Biochemist: An aspartate on one of the target's helices accepts hydrogen bonds from neighbouring serines of our nanobody. The target is a DUF5611 domain-containing protein from a Methanomassiliicoccales archaeon.

Target: MMEYDIKRGHFKNIESDGLKDMLTEFFGGYQEDGDTLIANYGAMIEMRVKVLSKSSLVVETKTDTNVSDDVAMDTIRKFNKFLESATGLNSKQRRDRLSKKAKEGKL

Starting nanobody: QVQLQESGGGLVEAGGSLRLSCLGSGLTSTILINGWFRQAPGKEREFVASIFRSSGSTNYADSVKGRFTISRDNAKNTVYLQMSSLKPEDTAVYYCAGRTVPLGAVWGQGTQVTVSS

Backbone model:
């Protein structure tokens, strides 16, 4: 389970049907389980995503590592693009925030 | 949580060999691609080698092709960089990396390799 910050001003992109629309755009669809949305794509055999707050998104994934090289690369690319769209933060910005939280004991 | 720890660095004479190891712990089963990068003083971090977890396919920077070999031992959860015919320009801090879906890229702390002339 990973908690991702949502950049200030970007919650509007995922509120209401925004997150559902993104899951459809990036992964081809979703299922609902209460307040959690579920998708799969490529090596990511299950992704569970939930809006925790206006500033935080929680994601849990199950990954199949026994995939072709093209599937591995495409899955990584799609997930990173999805998270950038949903949070407003690129891959480096997300890593930097996680590293800062780990050093401060906030993870 | 994925953690990577490098070892095997040190001082070696030009023309010599070293084997770097990268031990993974935690959720390393989520890593799809492993790699090695290096950073010399005053320079940007540069790609050295990569290996796909499932197929074992490898890629190398032109500067190390034919001299370095990346490999992975799944049973030991360890990635290796075998370095041969070392040159002073190979002197750098070497970083192990992994690409995962939830975290993007994961990095180790680095191990120093110094090649003397």
């Amino acid at each position: 389970m990973m908690e991702y910050d949502i950049k200030r001003g970007h919650f509007k992109n995922i509120e209401s049907d925004g997150l559902k629309d993104m899951l459809t755009e990036f992964f081809g669809g979703y299922q609902e389980d209460g307040d959690t949305l579920i998708a799969n794509y490529g090596a990511m055999i299950e992704m569970r995503v939930k809006v925790l707050s206006k500033s935080s998104l929680v994601v849990e994934t199950k990954t199949d590592t026994n995939v072709s090289d093209d599937v591995a690369m495409d899955t990584i690319r799609k997930f990173n693009k999805f998270l950038e769209s949903a949070t407003g933060l690129n891959s480096k910005q997300r890593r930097d925030r996680l590293s800062k939280k780990a050093k401060e004991g906030k993870l | 949580q994925v953690q990577l720890q490098e070892s095997g660095g040190g001082l070696v004479e030009a023309g010599g060999s070293l084997r770097l190891s990268c031990l993974g712990s935690g959720l390393t089963s989520t890593i799809l691609i492993n790699g090695w990068f290096r950073q010399a003083p005053g320079k940007e971090r540069e790609f050295v080698a990569s290996i796909f977890r499932s197929s074992g396919s490898t890629n190398y920077a032109d500067s190390v092709k034919g001299r370095f070999t990346i490999s992975r031992d799944n049973a030991k959860n360890t990635v290796y960089l075998q370095m041969s015919s070392l040159k002073p320009e190979d002197t750098a801090v070497y970083y192990c990396a992994g690409r995962t879906v939830p975290l993007g890229a994961v990095w180790g702390q680095g191990t120093q390799v110094t090649v003397s002339s």

Numbering is sequential along each chain, with no antibody scheme. How do they meet?

Structural biologist: All structures and binding effects here are computed predictions, not laboratory measurements. In the binder's CDR1, L32 rests against target T63, T65, A72 and I76. In CDR2, S55 and S57 bond to that aspartate, D69, while CDR3 reaches target M2, Y4, M44, I76 and F79. Each step alters the baseline, the best binder so far.

Biochemist: Is it true that L32Y with F52H leaves binding unaffected?

Structural biologist: No, predicted binding drops sharply. Binder L32 has the contacts just described, and F52 lies against target D69, A72 and M73. Both replacements are more polar, which may suit these largely nonpolar contacts poorly, but the variant has no reliable pose.

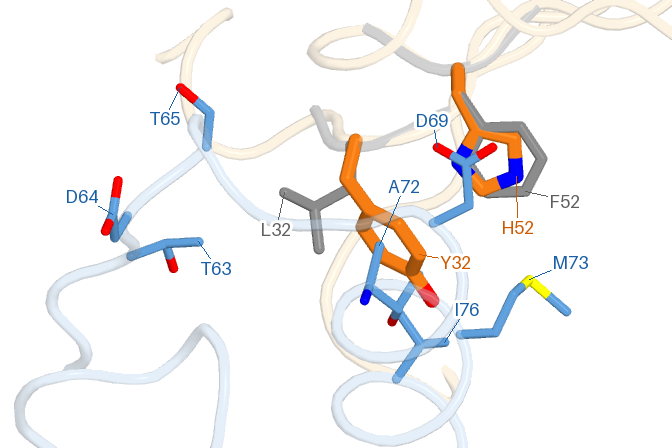
L32Y and F52H overlaid on the baseline pose near target T65, D69 and I76, with old side chains gray, new ones orange and target residues blue. In every panel, a dashed line is a polar contact in that particular model; the discussion ignores those that don't recur across predictions.

Biochemist: Would R53H, S54Y and S55D in CDR2 tighten or loosen the grip?

Structural biologist: Loosen it greatly, in the prediction. Binder R53 leans on target T65, while S54 and S55 hydrogen-bond to target N66 and D69. The new contacts are uncertain, though an aspartate beside D69 could repel it.

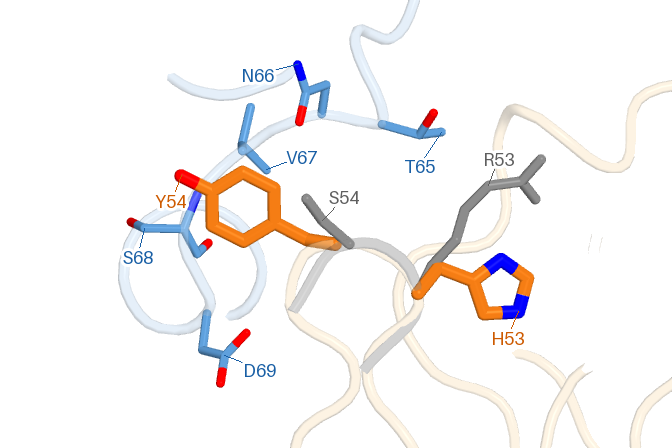
S54Y and R53H overlaid on the baseline pose near target T65, N66 and D69.

Biochemist: Is I31D with R53N predicted to improve on the baseline?

Structural biologist: No, it is a setback. Binder I31, in CDR1, grazes target T65, and R53 packs against it. Shorter polar side chains may cover that threonine less well, though the variant cannot be placed with confidence.

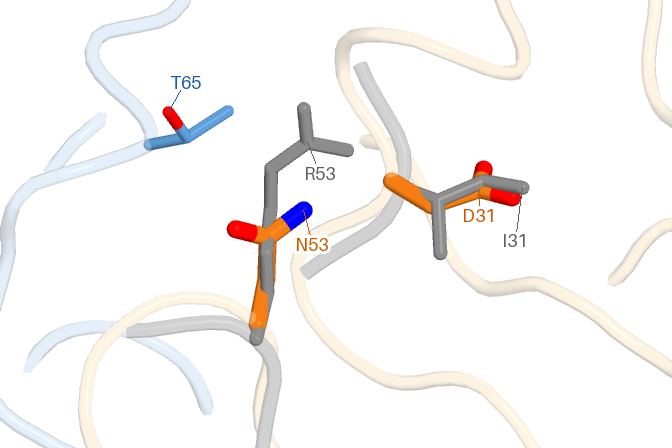
R53N and I31D beside target T65.

Biochemist: Do T30V, S55Y and L103I leave binding unchanged?

Structural biologist: No, computed binding falls steeply, with no dependable pose. In the baseline, T30 skims target T63 and T65, S55 bonds to target D69, and L103 in CDR3 meets target M2. Tyrosine may be too long to reproduce serine's bond, but its effect is not isolated.

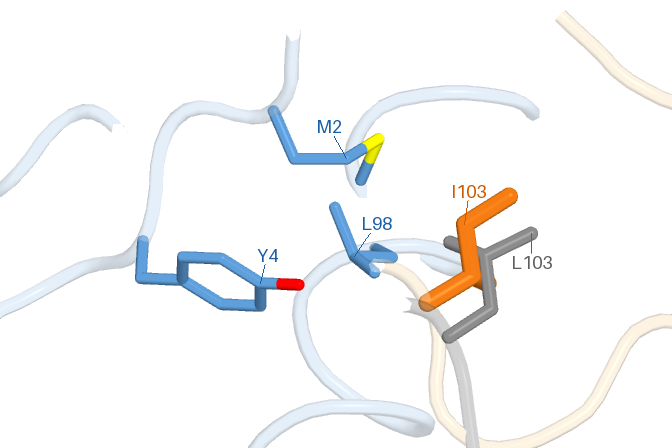
L103I near target M2, Y4 and L98.

Biochemist: Would L32Y, R99S and L103M strengthen or weaken the hold?

Structural biologist: Weaken it, as modelled. Binder L32 and CDR3's R99 both lie against target I76, and L103 against target M2. The new arrangement is unresolved, but serine probably cannot supply the packing of arginine's long chain.

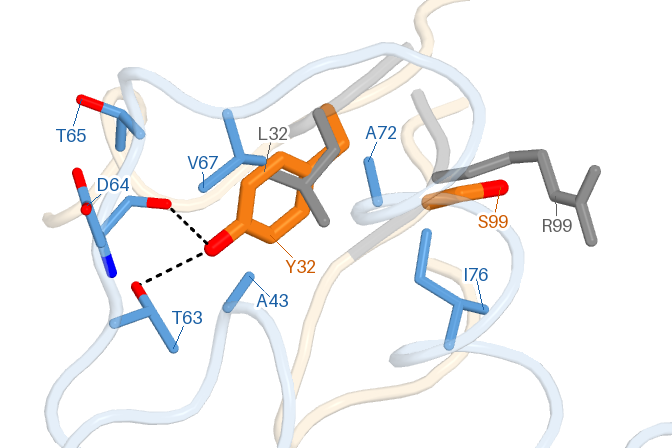
L32Y and R99S near target T63, T65, A72 and I76.

Biochemist: Does F52G with S54K beat the baseline?

Structural biologist: No, it is predicted to be much worse, without a settled pose. Glycine removes the ring that covers target D69, A72 and M73, and lysine replaces the serine bonded to target N66. Either loss could matter.

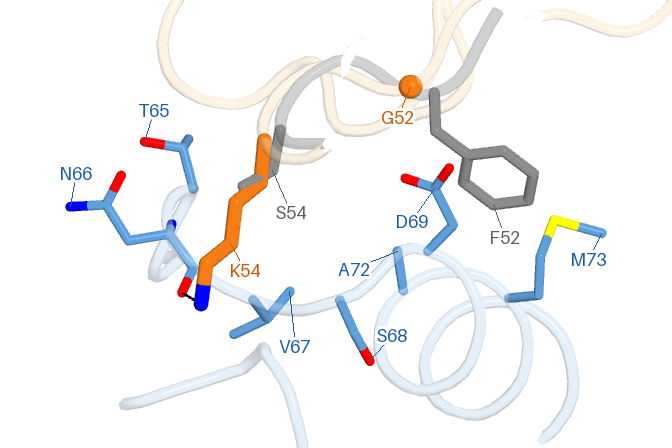
S54K and F52G near target N66, D69, A72 and M73.

Biochemist: Is binding indifferent to S29R, R99I and A105Q?

Structural biologist: No, it is expected to drop. Binder S29 in CDR1 and A105 in CDR3 only brush target T65 and R95 respectively, whereas R99 packs against target I76. Branched isoleucine may fit there less well, though no trustworthy pose confirms that.

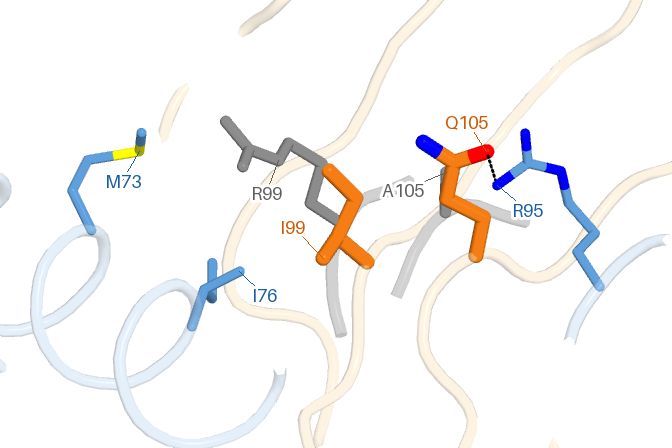
R99I and A105Q near target M73, I76 and R95.

Biochemist: Would T30S, P102S and A105E tighten or loosen the grip?

Structural biologist: Likely neither, by the prediction, so the baseline stays. Binder S30 has no stable contact where threonine skims the target. In CDR3, S102 keeps proline's backbone hydrogen bond to target Y4, bonds to T61 and packs against T61 and F79. Binder E105 forms a salt bridge with target R95, and V101 gains target T75. Perhaps the new polar bonds only repay the cost of shedding water.

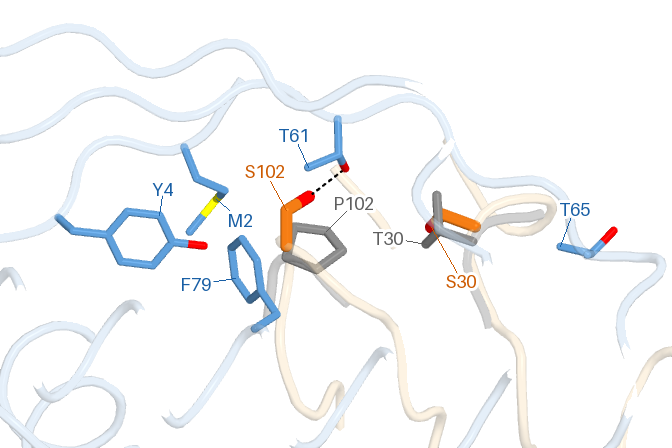
P102S and T30S near target Y4, T61, T65 and F79.

Biochemist: Are F52L, G104Y and A105I an improvement?

Structural biologist: No, a large predicted setback, with no clear placement. Binder F52 loses its ring, while G104 and A105, which lightly touch target N80 and R95, gain bulk. Lost packing or a crowded CDR3 could be responsible.

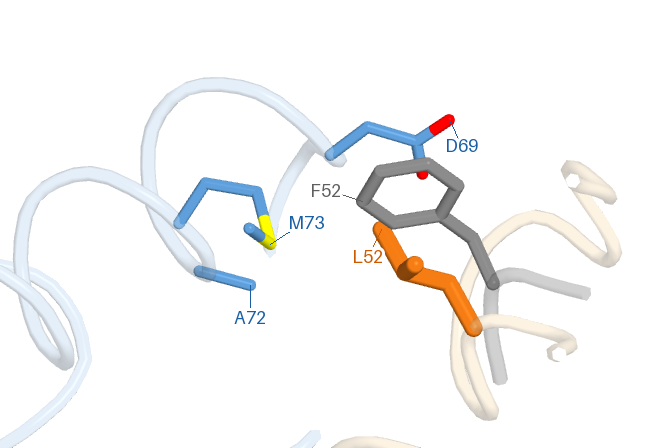
F52L near target D69, A72 and M73.

Biochemist: Is it true that L32F with P102L makes no difference?

Structural biologist: No, predicted binding rises, and this becomes the baseline. Binder F32 keeps leucine's contacts and adds target A43, D64 and V67. L102 retains the backbone bond to target Y4 and now packs against M2, Y4 and V59, a hydrophobic patch that should suit leucine. Binder S29 also gains a backbone hydrogen bond to target T65, and V101 reaches target T63. Either substitution could supply the gain.

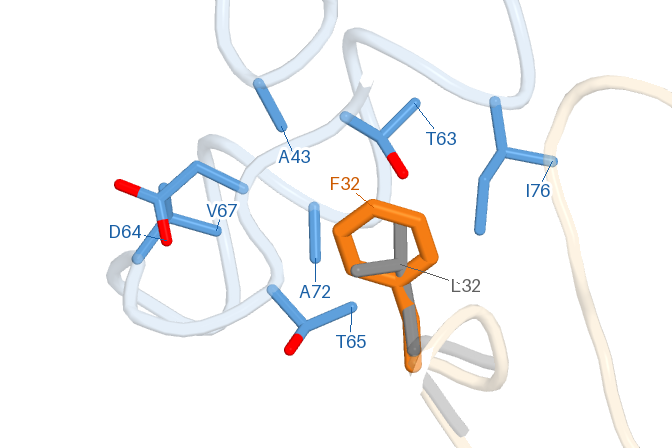
L32F among target A43, T63, D64, T65, V67, A72 and I76.

Biochemist: Would F52L, R53Y and R99Y firm up or loosen the hold?

Structural biologist: Loosen it severely, according to the prediction. The original side chains lie against the target at D69 and M73, at T65, and at I76, respectively. Rigid tyrosines may fit worse than flexible arginines, though the pose is uncertain. F52L also recurs in a poor variant, again with companions.

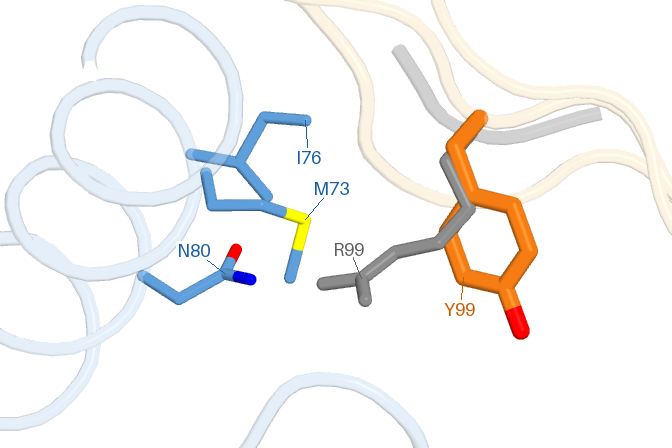
R99Y overlaid on the baseline pose near target M73, I76 and N80.

Biochemist: Do S54R, S57K and L103V improve on the baseline?

Structural biologist: No, computed binding is far weaker. Binder R54 touches target N66 without serine's hydrogen bond, K57 loses the bond to target D69, and V103 lets go of target M2. Binder F32 also loses target T63 and V67. A positive charge near D69 apparently does not make up for these losses.

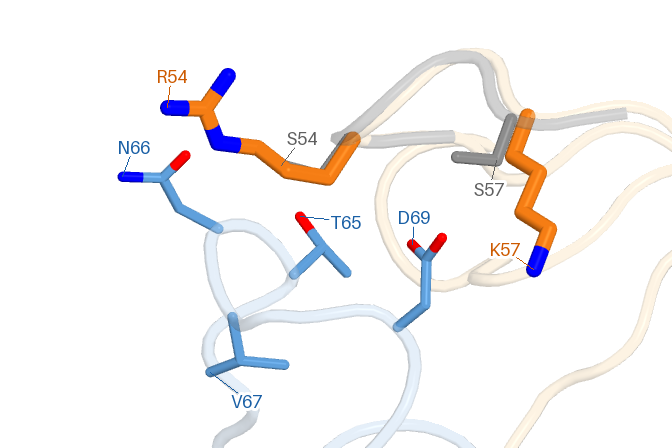
S54R and S57K near target T65, N66, V67 and D69.

Biochemist: Do S29G, T30S and F32L leave binding unaffected?

Structural biologist: Yes, essentially, in the prediction, so the baseline stands. Binder G29 loses the bond to target T65, S30 stays peripheral, and L32 gives up target D64 and V67. Binder V101 trades target T63 for T75. The ring seems dispensable, hinting that P102L matters more in the earlier gain.

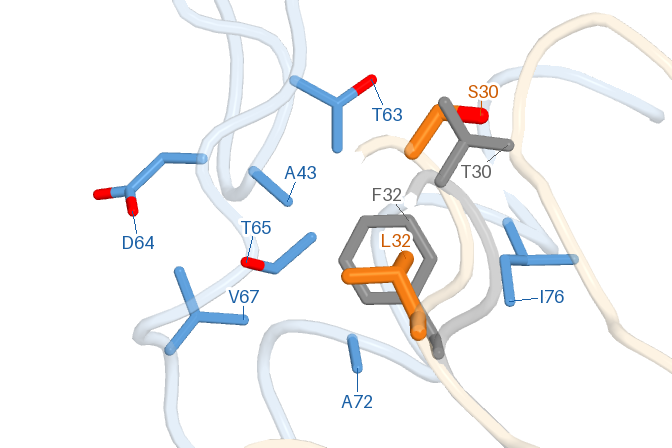
F32L and T30S near target A43, T63, T65 and I76.

Biochemist: Would F32R with F52R tighten or loosen the grip?

Structural biologist: Loosen it drastically, as modelled, leaving no credible pose. Between them, these rings cover target V67, A72, M73 and I76. Burying charges against that nonpolar surface is probably costly, even with target D69 nearby.

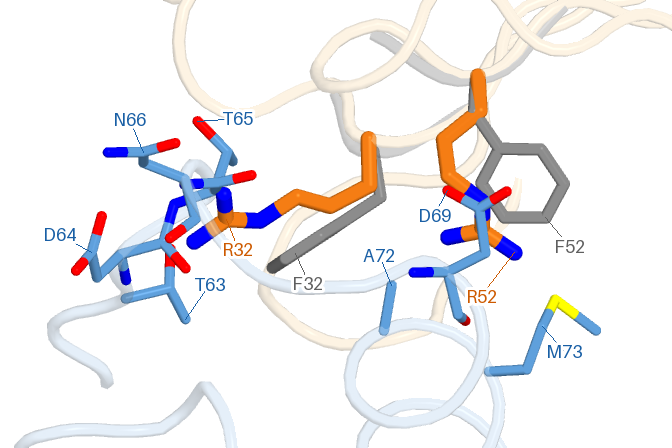
F32R and F52R overlaid on the baseline pose near target T65, D69, A72 and M73.

Biochemist: Are T30S, F32L and S54G predicted to do better?

Structural biologist: Yes, and all three enter the baseline. Binder G54 exchanges serine's bond to target N66 for a backbone-to-backbone hydrogen bond with T65. S30 stays marginal, L32 again gives up target D64 and V67, and F52 regains target A72. Binder S29 loses its bond to target T65, and V101 its contact with target T63. Since T30S and F32L are neutral alongside S29G, S54G is the likely contributor, perhaps because glycine lets the backbones approach.

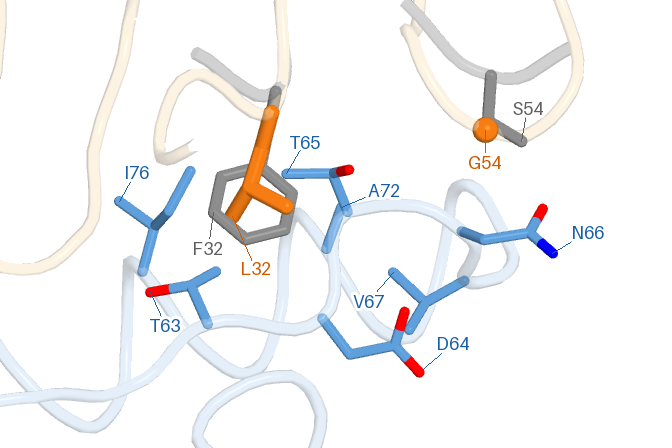
F32L and S54G near target T63, T65, N66 and A72.

Biochemist: Is binding unchanged by S29G, R53S and L103W?

Structural biologist: No, it is predicted to rise, making this the baseline. Binder position 29 remains at the fringe, S53 only grazes target T65 where arginine packs, and W103 skims target M1 and M2 where leucine packs against M2. These lighter contacts do not explain the gain.

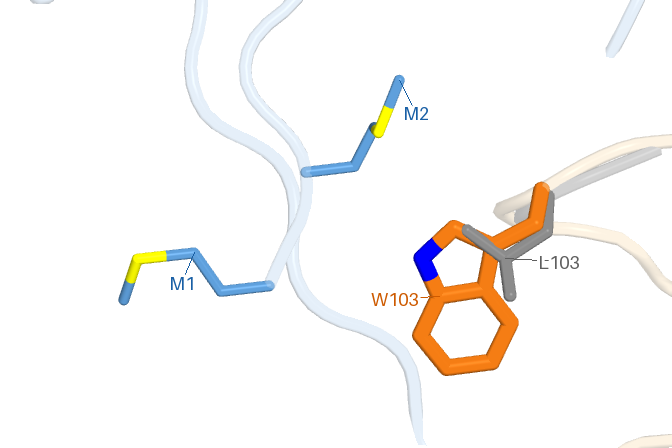
L103W beside target M1 and M2.

Biochemist: Would I31V, L32I and G54W strengthen or weaken the hold?

Structural biologist: Weaken it greatly, by the prediction, and no pose is secure. Binder I31 barely reaches target T65, but L32 nestles among target A43, T63, T65, A72 and I76, where isoleucine's different branching may fit poorly. Tryptophan could also obstruct G54's backbone bond to target T65.

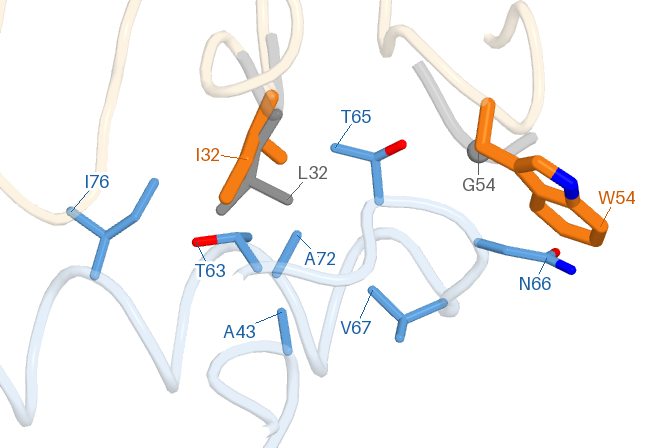
L32I and G54W near target A43, T65, N66 and I76.

Biochemist: Is L32K with I33Q an improvement?

Structural biologist: No, predicted binding is far worse. Lysine brings charge to the binder's L32 site, and glutamine replaces a CDR1 isoleucine lightly touching target M73 and I76. Lost hydrophobic contact is plausible, although the new contacts cannot be assigned.

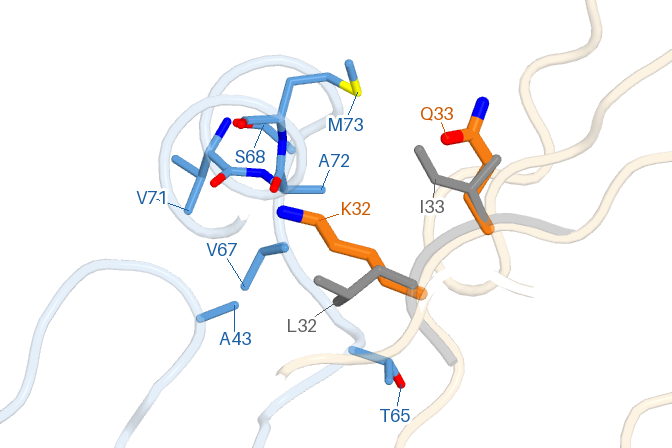
L32K and I33Q overlaid on the baseline pose near target A43, V67, A72 and M73.

Biochemist: Which design comes out best overall?

Structural biologist: The one carrying S29G, T30S, R53S, S54G, P102L and L103W. It is predicted to bind far better than the start, with a confidently modelled interface.

Its sequence is: QVQLQESGGGLVEAGGSLRLSCLGSGLTGSILINGWFRQAPGKEREFVASIFSGSGSTNYADSVKGRFTISRDNAKNTVYLQMSSLKPEDTAVYYCAGRTVLWGAVWGQGTQVTVSS

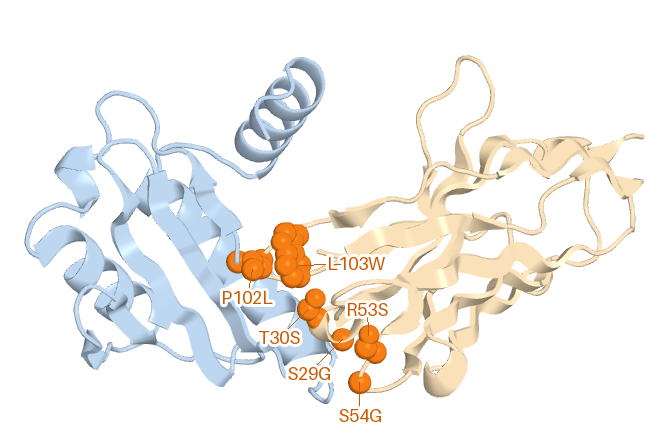
The whole final complex, with the target pale blue, the binder pale orange and side chains that differ from the start as orange spheres.

Biochemist: What does this target want from a binder?

Structural biologist: The predictions favor hydrophobic anchors beside a compact hydrogen-bonding loop. Binder position 32 takes leucine or phenylalanine against target A43, T63, T65, A72 and I76, and F52 covers target D69, A72 and M73. In CDR3, R99 lies against target I76, V101 against target M44 and F79, and L102 against target M1, M2, Y4 and V59, keeping its backbone bond to Y4. In CDR2, they favor glycine at 54 for the backbone bond to target T65, and serines at 55 and 57 for target D69.

They disfavor variants with charge or added polarity at binder position 32, a replacement for F52 or R99, or bulky or charged residues at 54, 55 and 57. Extra polar contacts need not improve predicted binding. Because the substitutions all come in groups, each single-position preference remains an inference.